# Fitting a helical minibinder to ZapA

The target is the cell division protein ZapA from Pseudomonadota: MGQVTVTLNGRTYRLRCDDGEEQRLLALADYVREKVDGLVREFGQIGEDRLLLMACLLLSDELFECREQLLHGGRRPDYRDAAGGSSDRVRSAAR

The starting design is an 83-residue minibinder: MSERERAKEAGREVLRLIERAAGERSPVRAALLDLAFLAFLEEVDRRPEEEVERFYREYLRRLRAALARNPEYAEVREELRRQ

The predicted pose of the binder on its target:
């Protein structure tokens, strides 16, 4: 049983993992920490729970963007409803 | 208007300026700004009245420093300097 230690916004976490997975888990934690650190730089210490929620929203947005690019070959759909129609259909504003 | 009420109104106006500068077409960015504003409101309500102005000035100073590295916020930085 492996274990890694992660420090994120001044708090330390001990995480268990399968042997050989330590570097992957550290890389994942580093990515999350970078999001939290950026949010602290921009907004300050606005509460650990709030910072983590904001980090999750950023990560989810990146995930959705990556999934969109894989489904559409990296092309941004640039579409609007037909003239005269209004629609609550989902619109994509991929980068 | 109490000091607390003034700080809340001023904070709301600052976040409106940031929202306009950042572009209104990013739902995730808008949600982040809303969460940051709620944190600001909670802190204003938590602090004693005599500390509210100091808290607000420090909040603006930190925010201005954070915005300094982002060219898209140049108009926001200028407006904050005037206030």
């Amino acid at each position: 049983m492996g274990q890694v230690t992660v420090t994120l916004n001044g708090r330390t976490y001990r995480l268990r993992c399968d042997d050989g997975e330590e570097q992957r888990l550290l890389a994942l934690a580093d990515y999350v920490r970078e999001k939290v650190d950026g949010l602290v730089r921009e907004f300050g210490q606005i509460g650990e729970d709030r910072l983590l929620l904001m980090a999750c929203l950023l990560l989810s947005d990146e995930l959705f963007e990556c999934r969109e690019q894989l489904l559409h070959g990296g092309r941004r759909p640039d579409y609007r409803d037909a003239a005269g129609g209004s629609s609550d259909r989902v619109r994509s504003a991929a980068r | 208007m109490s000091e607390r009420e003034r700080a809340k109104e001023a904070g709301r106006e600052v976040l409106r300026l940031i929202e306009r500068a950042a572009g209104e077409r990013s739902p995730v960015r808008a949600a982040l700004l809303d969460l940051a504003f709620l944190a600001f409101l909670e802190e204003v309500d938590r602090r004693p009245e005599e500390e509210v102005e100091r808290f607000y000035r420090e909040y603006l100073r930190r925010l201005r420093a954070a915005l300094a590295r982002n060219p898209e916020y140049a108009e926001v930085r200028e407006e904050l300097r005037r206030q």

The site on ZapA is mostly helical. One stretch runs from Leu39 to Phe43, a loop carries Gly44 and Ile46, and a further stretch presents Arg50, Leu53, Met54, Leu57, Leu58 and Asp61. Nonpolar side chains thus mingle with charged ones.

Nothing here was tested at the bench: structures and effects on binding all come from a model. The starting design, which has no reliable docked position, is the current lead at the outset.

## 1. A39M+A66W

Predicted binding is weaker with A39M+A66W. Both swaps replace a small alanine with a bulky side chain, one in the binder's second helix and one in its third. Neither design docks convincingly, so contacts cannot explain the difference.

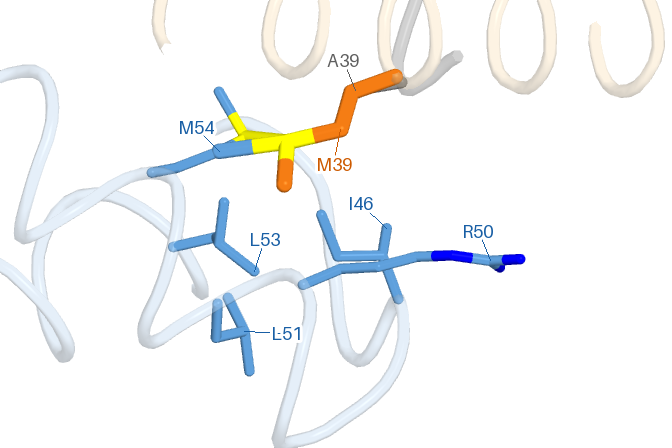
A39M near target Ile46, Arg50 and Met54, with the old binder laid onto the new pose (old side chain gray, new orange, target residues blue). The close-ups each come from a single predicted structure, whose polar contacts are dashed; the description keeps to bonds found in a majority of the models.

## 2. A66S+R77L

A66S+R77L is predicted to improve binding and becomes the current lead. The binder now adopts a defined position, with Ser66 resting against target Glu42. Serine adds a hydroxyl with little bulk, which may suit an acidic neighbor. Leu77, in the fourth helix, makes no lasting contact with ZapA, but an indirect contribution cannot be excluded.

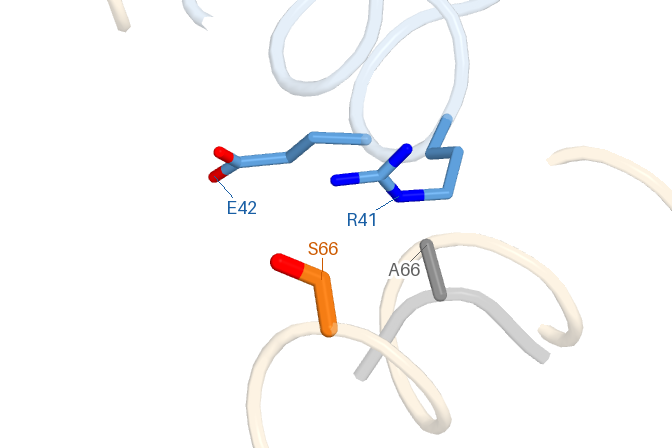
A66S beside target Arg41 and Glu42.

## 3. A36I+S66N

With A36I+S66N, the modelled interface deteriorates sharply. In the current lead, Ala36 touches target Phe43 and Ser66 touches target Glu42, whereas the mutant has no dependable placement. Both swaps enlarge a small contact residue, so crowding at either position is plausible.

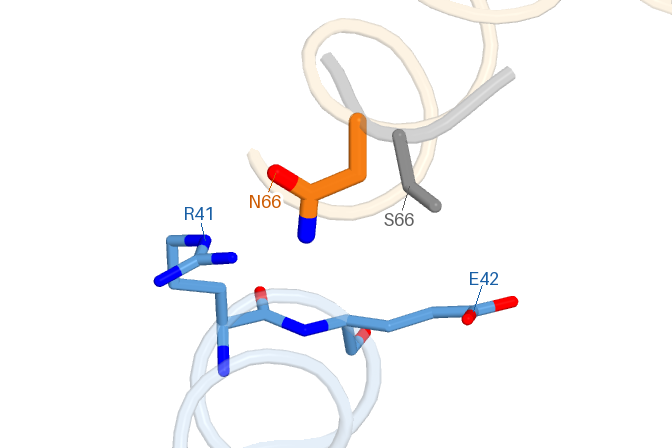
S66N near target Arg41 and Glu42, with the mutant laid onto the earlier design's pose.

## 4. A31Y+L33M

A31Y+L33M is predicted to impair binding. Before the swaps, second-helix Ala31 only grazes target Leu57, while Leu33 lies against target Phe43. Afterwards the docking is uncertain. Tyrosine may be too large for the edge of the site, or flexible methionine may support the phenyl ring less well.

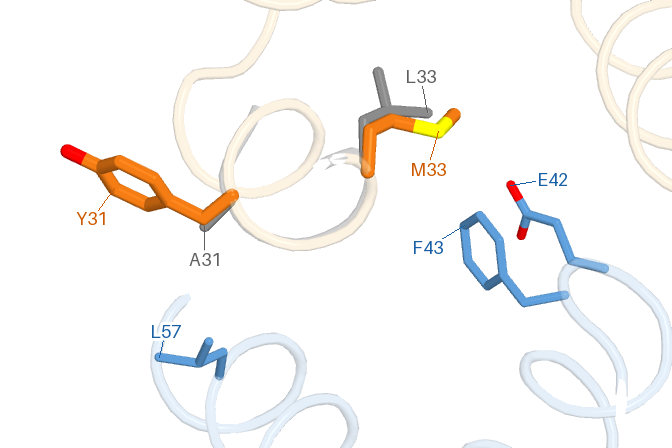
L33M and A31Y with target Glu42, Phe43 and Leu57.

## 5. A31W+L32Y

Predicted binding is much weaker for A31W+L32Y. The original Leu32 nestles against target Met54 and Leu58, a good nonpolar match. With two large rings side by side on the second helix, the binder no longer finds a reliable position. They may keep the helices from approaching closely.

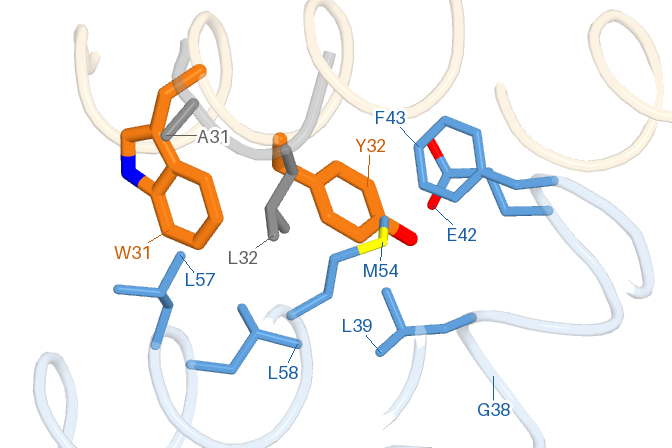
L32Y and A31W near target Phe43, Met54, Leu57 and Leu58, with the mutant laid onto the earlier design's pose.

## 6. L32M+L35G

The modelled interface deteriorates badly with L32M+L35G. These binder leucines, one turn apart, together cover target Arg50, Leu53, Met54 and Leu58, and the mutant cannot be placed with confidence. Methionine keeps the nonpolar character but changes the shape. Glycine removes a side chain altogether and tends to destabilize helices, making it the likelier cause.

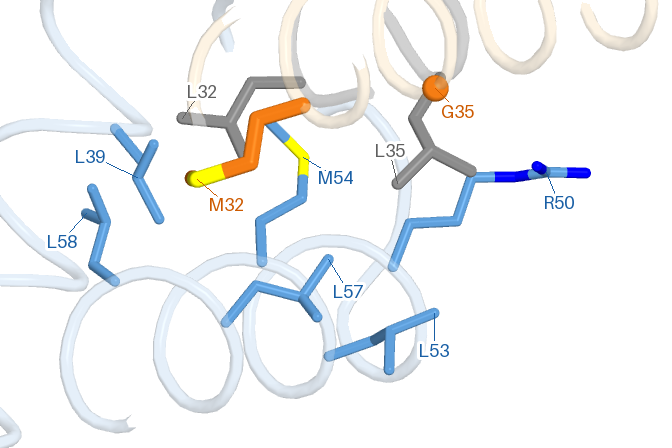
L32M and L35G with target Arg50, Leu53, Met54 and Leu58.

## 7. S26H+A30V

S26H+A30V strengthens predicted binding and is carried forward as the current lead. Neither position 26, in a binder loop, nor position 30, in the second helix, holds a steady contact with ZapA before or after.

The changes appear elsewhere. Binder Ser66 gains a hydrogen bond to target Glu42, binder Arg69 no longer sits near the like charge of target Arg41, and binder Arg62 leaves target Gly44. The new bond and reduced repulsion could account for the gain, though how the swaps produce them is unclear.

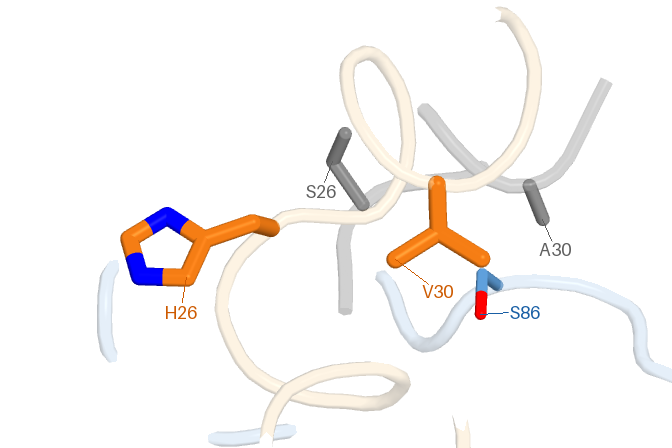
A30V and S26H with target Ser86, the old binder laid onto the new pose.

## 8. R29Y+L32Y

R29Y+L32Y is predicted to impair binding severely. In the current lead, second-helix Arg29 forms a salt bridge with target Glu42, and Leu32 contacts target Met54, Leu57 and Leu58. The mutant has no trustworthy docking. Tyrosine cannot replace the arginine's charge, and at position 32 it brings a rigid ring and a hydroxyl to a greasy patch.

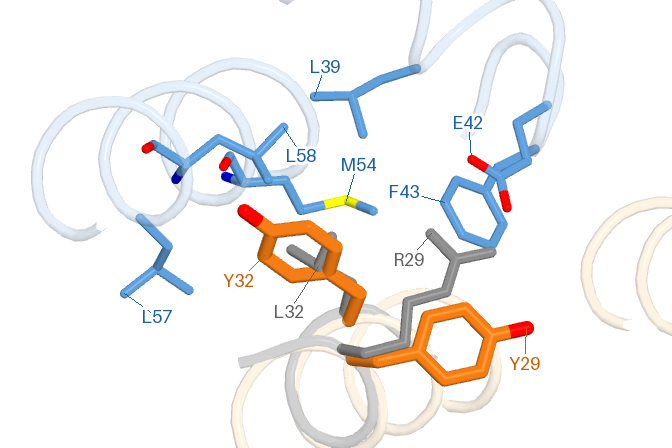
L32Y and R29Y near target Glu42, Met54, Leu57 and Leu58, with the mutant laid onto the earlier design's pose.

## 9. L33Y+F55Y

The modelled interface improves greatly with L33Y+F55Y, which becomes the current lead. Tyr33 packs against target Phe43 as leucine did, but offers a broad aromatic surface. Nearby, binder Leu32 now reaches Phe43 too, and binder Val28 gains contact with target Leu58, suggesting that the second helix sits more snugly.

Position 55, in the third helix, has no steady target contact with either ring. Tyr33 is therefore the more obvious explanation, although the swaps are not tested separately.

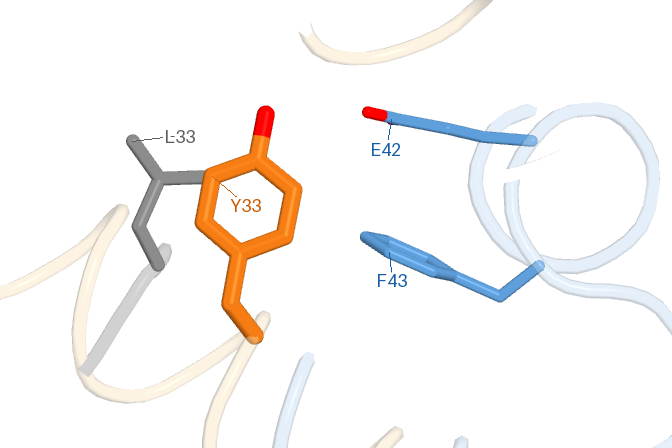
L33Y beside target Glu42 and Phe43.

## 10. V28A+S66Y

Predicted binding falls steeply with V28A+S66Y. Val28 spans target Leu57, Leu58 and Asp61, but the shorter alanine touches only Asp61. Tyr66 lies against target Glu42 and Phe43 without serine's hydrogen bond.

The binder shifts, losing its Arg29 salt bridge, its Leu32 contact with Phe43, and a hydrogen bond from its Arg62 to the backbone of target Arg41. Too little bulk at one position and too much at the other may both contribute.

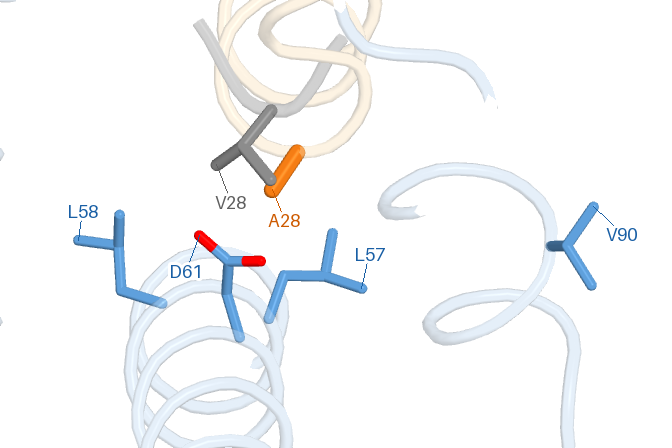
V28A with target Leu57, Leu58 and Asp61.

## 11. G23T+L38W

G23T+L38W leaves predicted binding essentially unchanged, and the current lead stays. Binder loop position 23 makes no steady contact as either residue. At position 38 in the second helix, tryptophan merely brushes target Arg50, as leucine does. Extra bulk seems to offer little where it hardly meets the target.

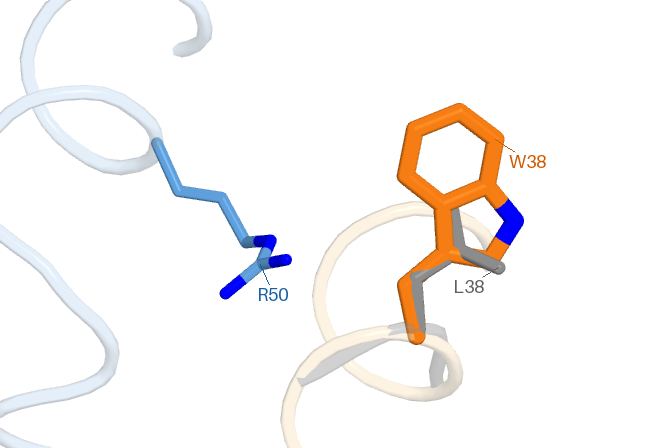
L38W near target Arg50.

## 12. L32Y+D34N

For L32Y+D34N, the modelled interface deteriorates drastically. Leu32 had bridged target Phe43, Met54 and Leu58, whereas Asp34 had no lasting target contact. The mutant's position is again uncertain. L32Y has now accompanied a large setback with three different partner swaps, strongly suggesting that tyrosine fits this nonpolar cluster poorly.

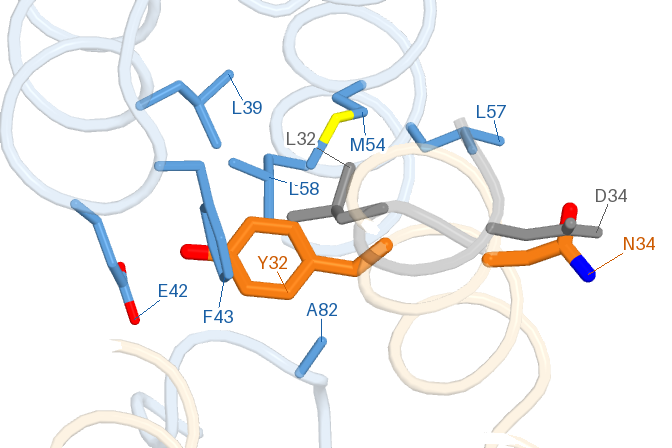
L32Y and D34N with target Phe43, Met54, Leu57 and Leu58.

## 13. R29F+Y33Q

R29F+Y33Q makes predicted binding far weaker. The salt bridge from position 29 to target Glu42 disappears, and Phe29 instead touches Ala93, near the end of the target chain. Gln33 still meets target Phe43, but with a polar side chain in place of a ring.

The binder moves, drawing its Val28 away from target Leu57 and Leu58, and its Leu32 away from Leu58. The lost charge pair and aromatic contact may have helped keep the helix aligned.

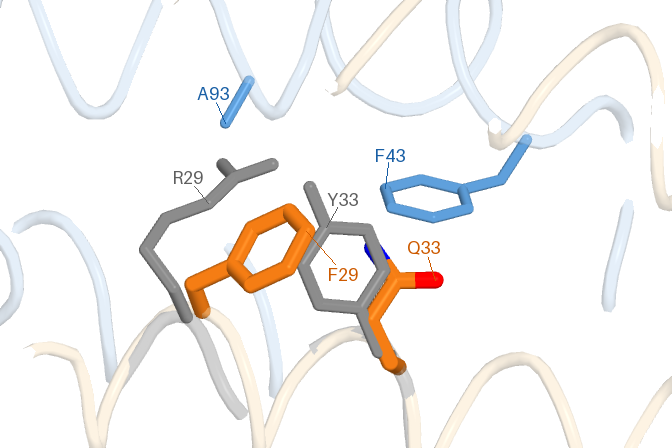
R29F and Y33Q with target Phe43 and Ala93, the old binder laid onto the new pose.

## 14. E24L+S66K

E24L+S66K is predicted to impair binding heavily. Binder loop position 24 has no steady contact before or after. Lys66 trades serine's hydrogen bond for a salt bridge to target Glu42, but the binder shifts, and its Arg62 loses both the bond to the target's Arg41 backbone and contact with Phe43. The long side chain may cost more in fit than its charge repays.

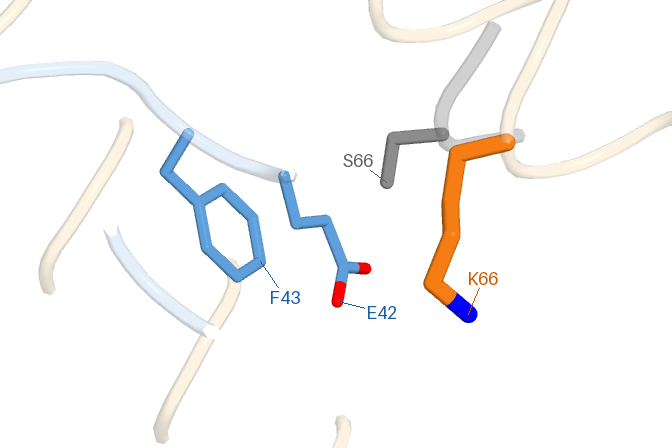
S66K beside target Glu42 and Phe43.

## 15. D34E+S66R

Predicted binding is also much weaker with D34E+S66R. Glu34, like the aspartate before it, does not steadily engage ZapA. Arg66 forms a salt bridge to target Glu42 in place of the hydrogen bond, while binder Val28 loses target Leu58 and binder Arg62 loses target Phe43. Together with the asparagine, tyrosine and lysine mutants, this suggests that small size matters more than charge at position 66.

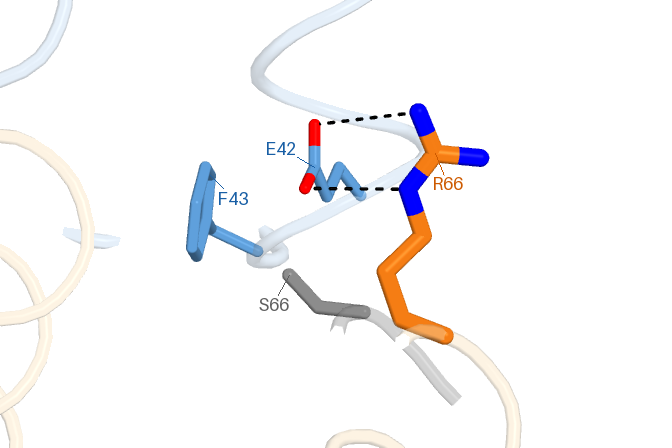
S66R beside target Glu42 and Phe43.

## 16. E19Q+L35V

The modelled interface holds roughly steady with E19Q+L35V, so the current lead is retained. Position 19, in the first helix, has no stable target contact either way. Val35 gives up leucine's contact with target Leu53 but keeps Arg50 and Met54. Set beside the glycine mutant, this suggests that the position tolerates shortening if a nonpolar side chain remains.

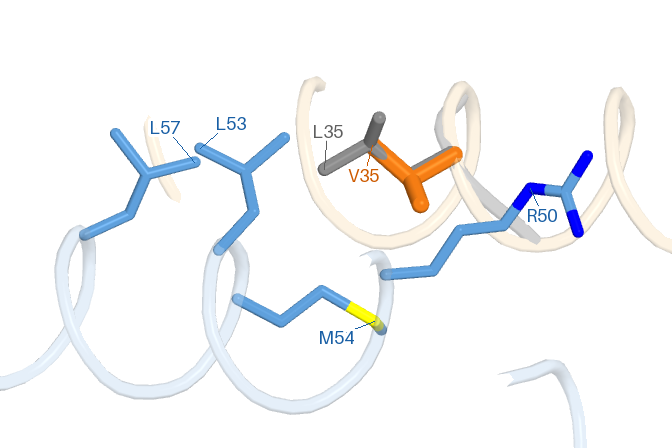
L35V with target Arg50, Leu53, Met54 and Leu57.

## The resulting design

The best design is mutant 9, carrying S26H+A30V+L33Y+F55Y+A66S+R77L. Its predicted binding is far stronger than the starting design's, and its interface is modelled with confidence.

Its sequence is: MSERERAKEAGREVLRLIERAAGERHPVRVALYDLAFLAFLEEVDRRPEEEVERYYREYLRRLRASLARNPEYAEVLEELRRQ

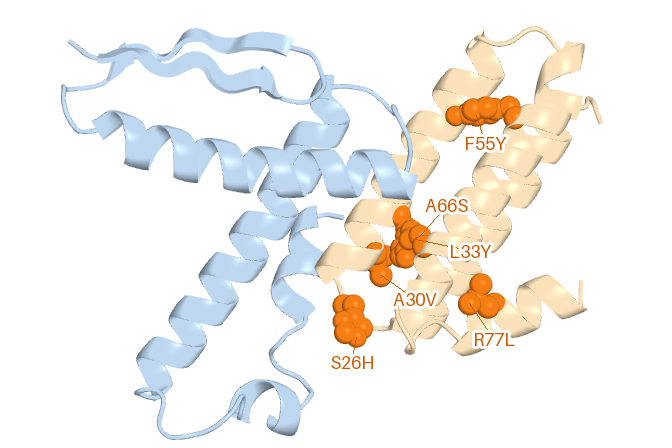
The whole final complex, with ZapA pale blue, the binder pale orange, and side chains that differ from the start as orange spheres.

## What ZapA wants from a binder

The predictions favor a nonpolar face on the binder's second helix. Val28 covers target Leu57, Leu58 and Asp61, while Leu32 bridges target Phe43, Met54 and Leu58. Leucine or valine at position 35 meets target Arg50 and Met54. Target Phe43 appears best served by an aromatic Tyr33 alongside a small Ala36, and binder Ala39 fits against target Ile46 and Arg50.

Polar contacts frame this core. Target Glu42 takes a salt bridge from binder Arg29 and a hydrogen bond from the compact Ser66. The binder's own Glu42 pairs with target Arg50, and its Arg62 bonds to the backbone of target Arg41 while touching Phe43.

Because the swaps come in pairs, individual effects remain inferences. The predictions argue most consistently against tyrosine at binder position 32 and anything larger than serine at 66. They also disfavor large rings at 31, alanine at 28, glycine at 35, and replacing Arg29. Even a new salt bridge seems a poor trade when the surrounding packing is lost.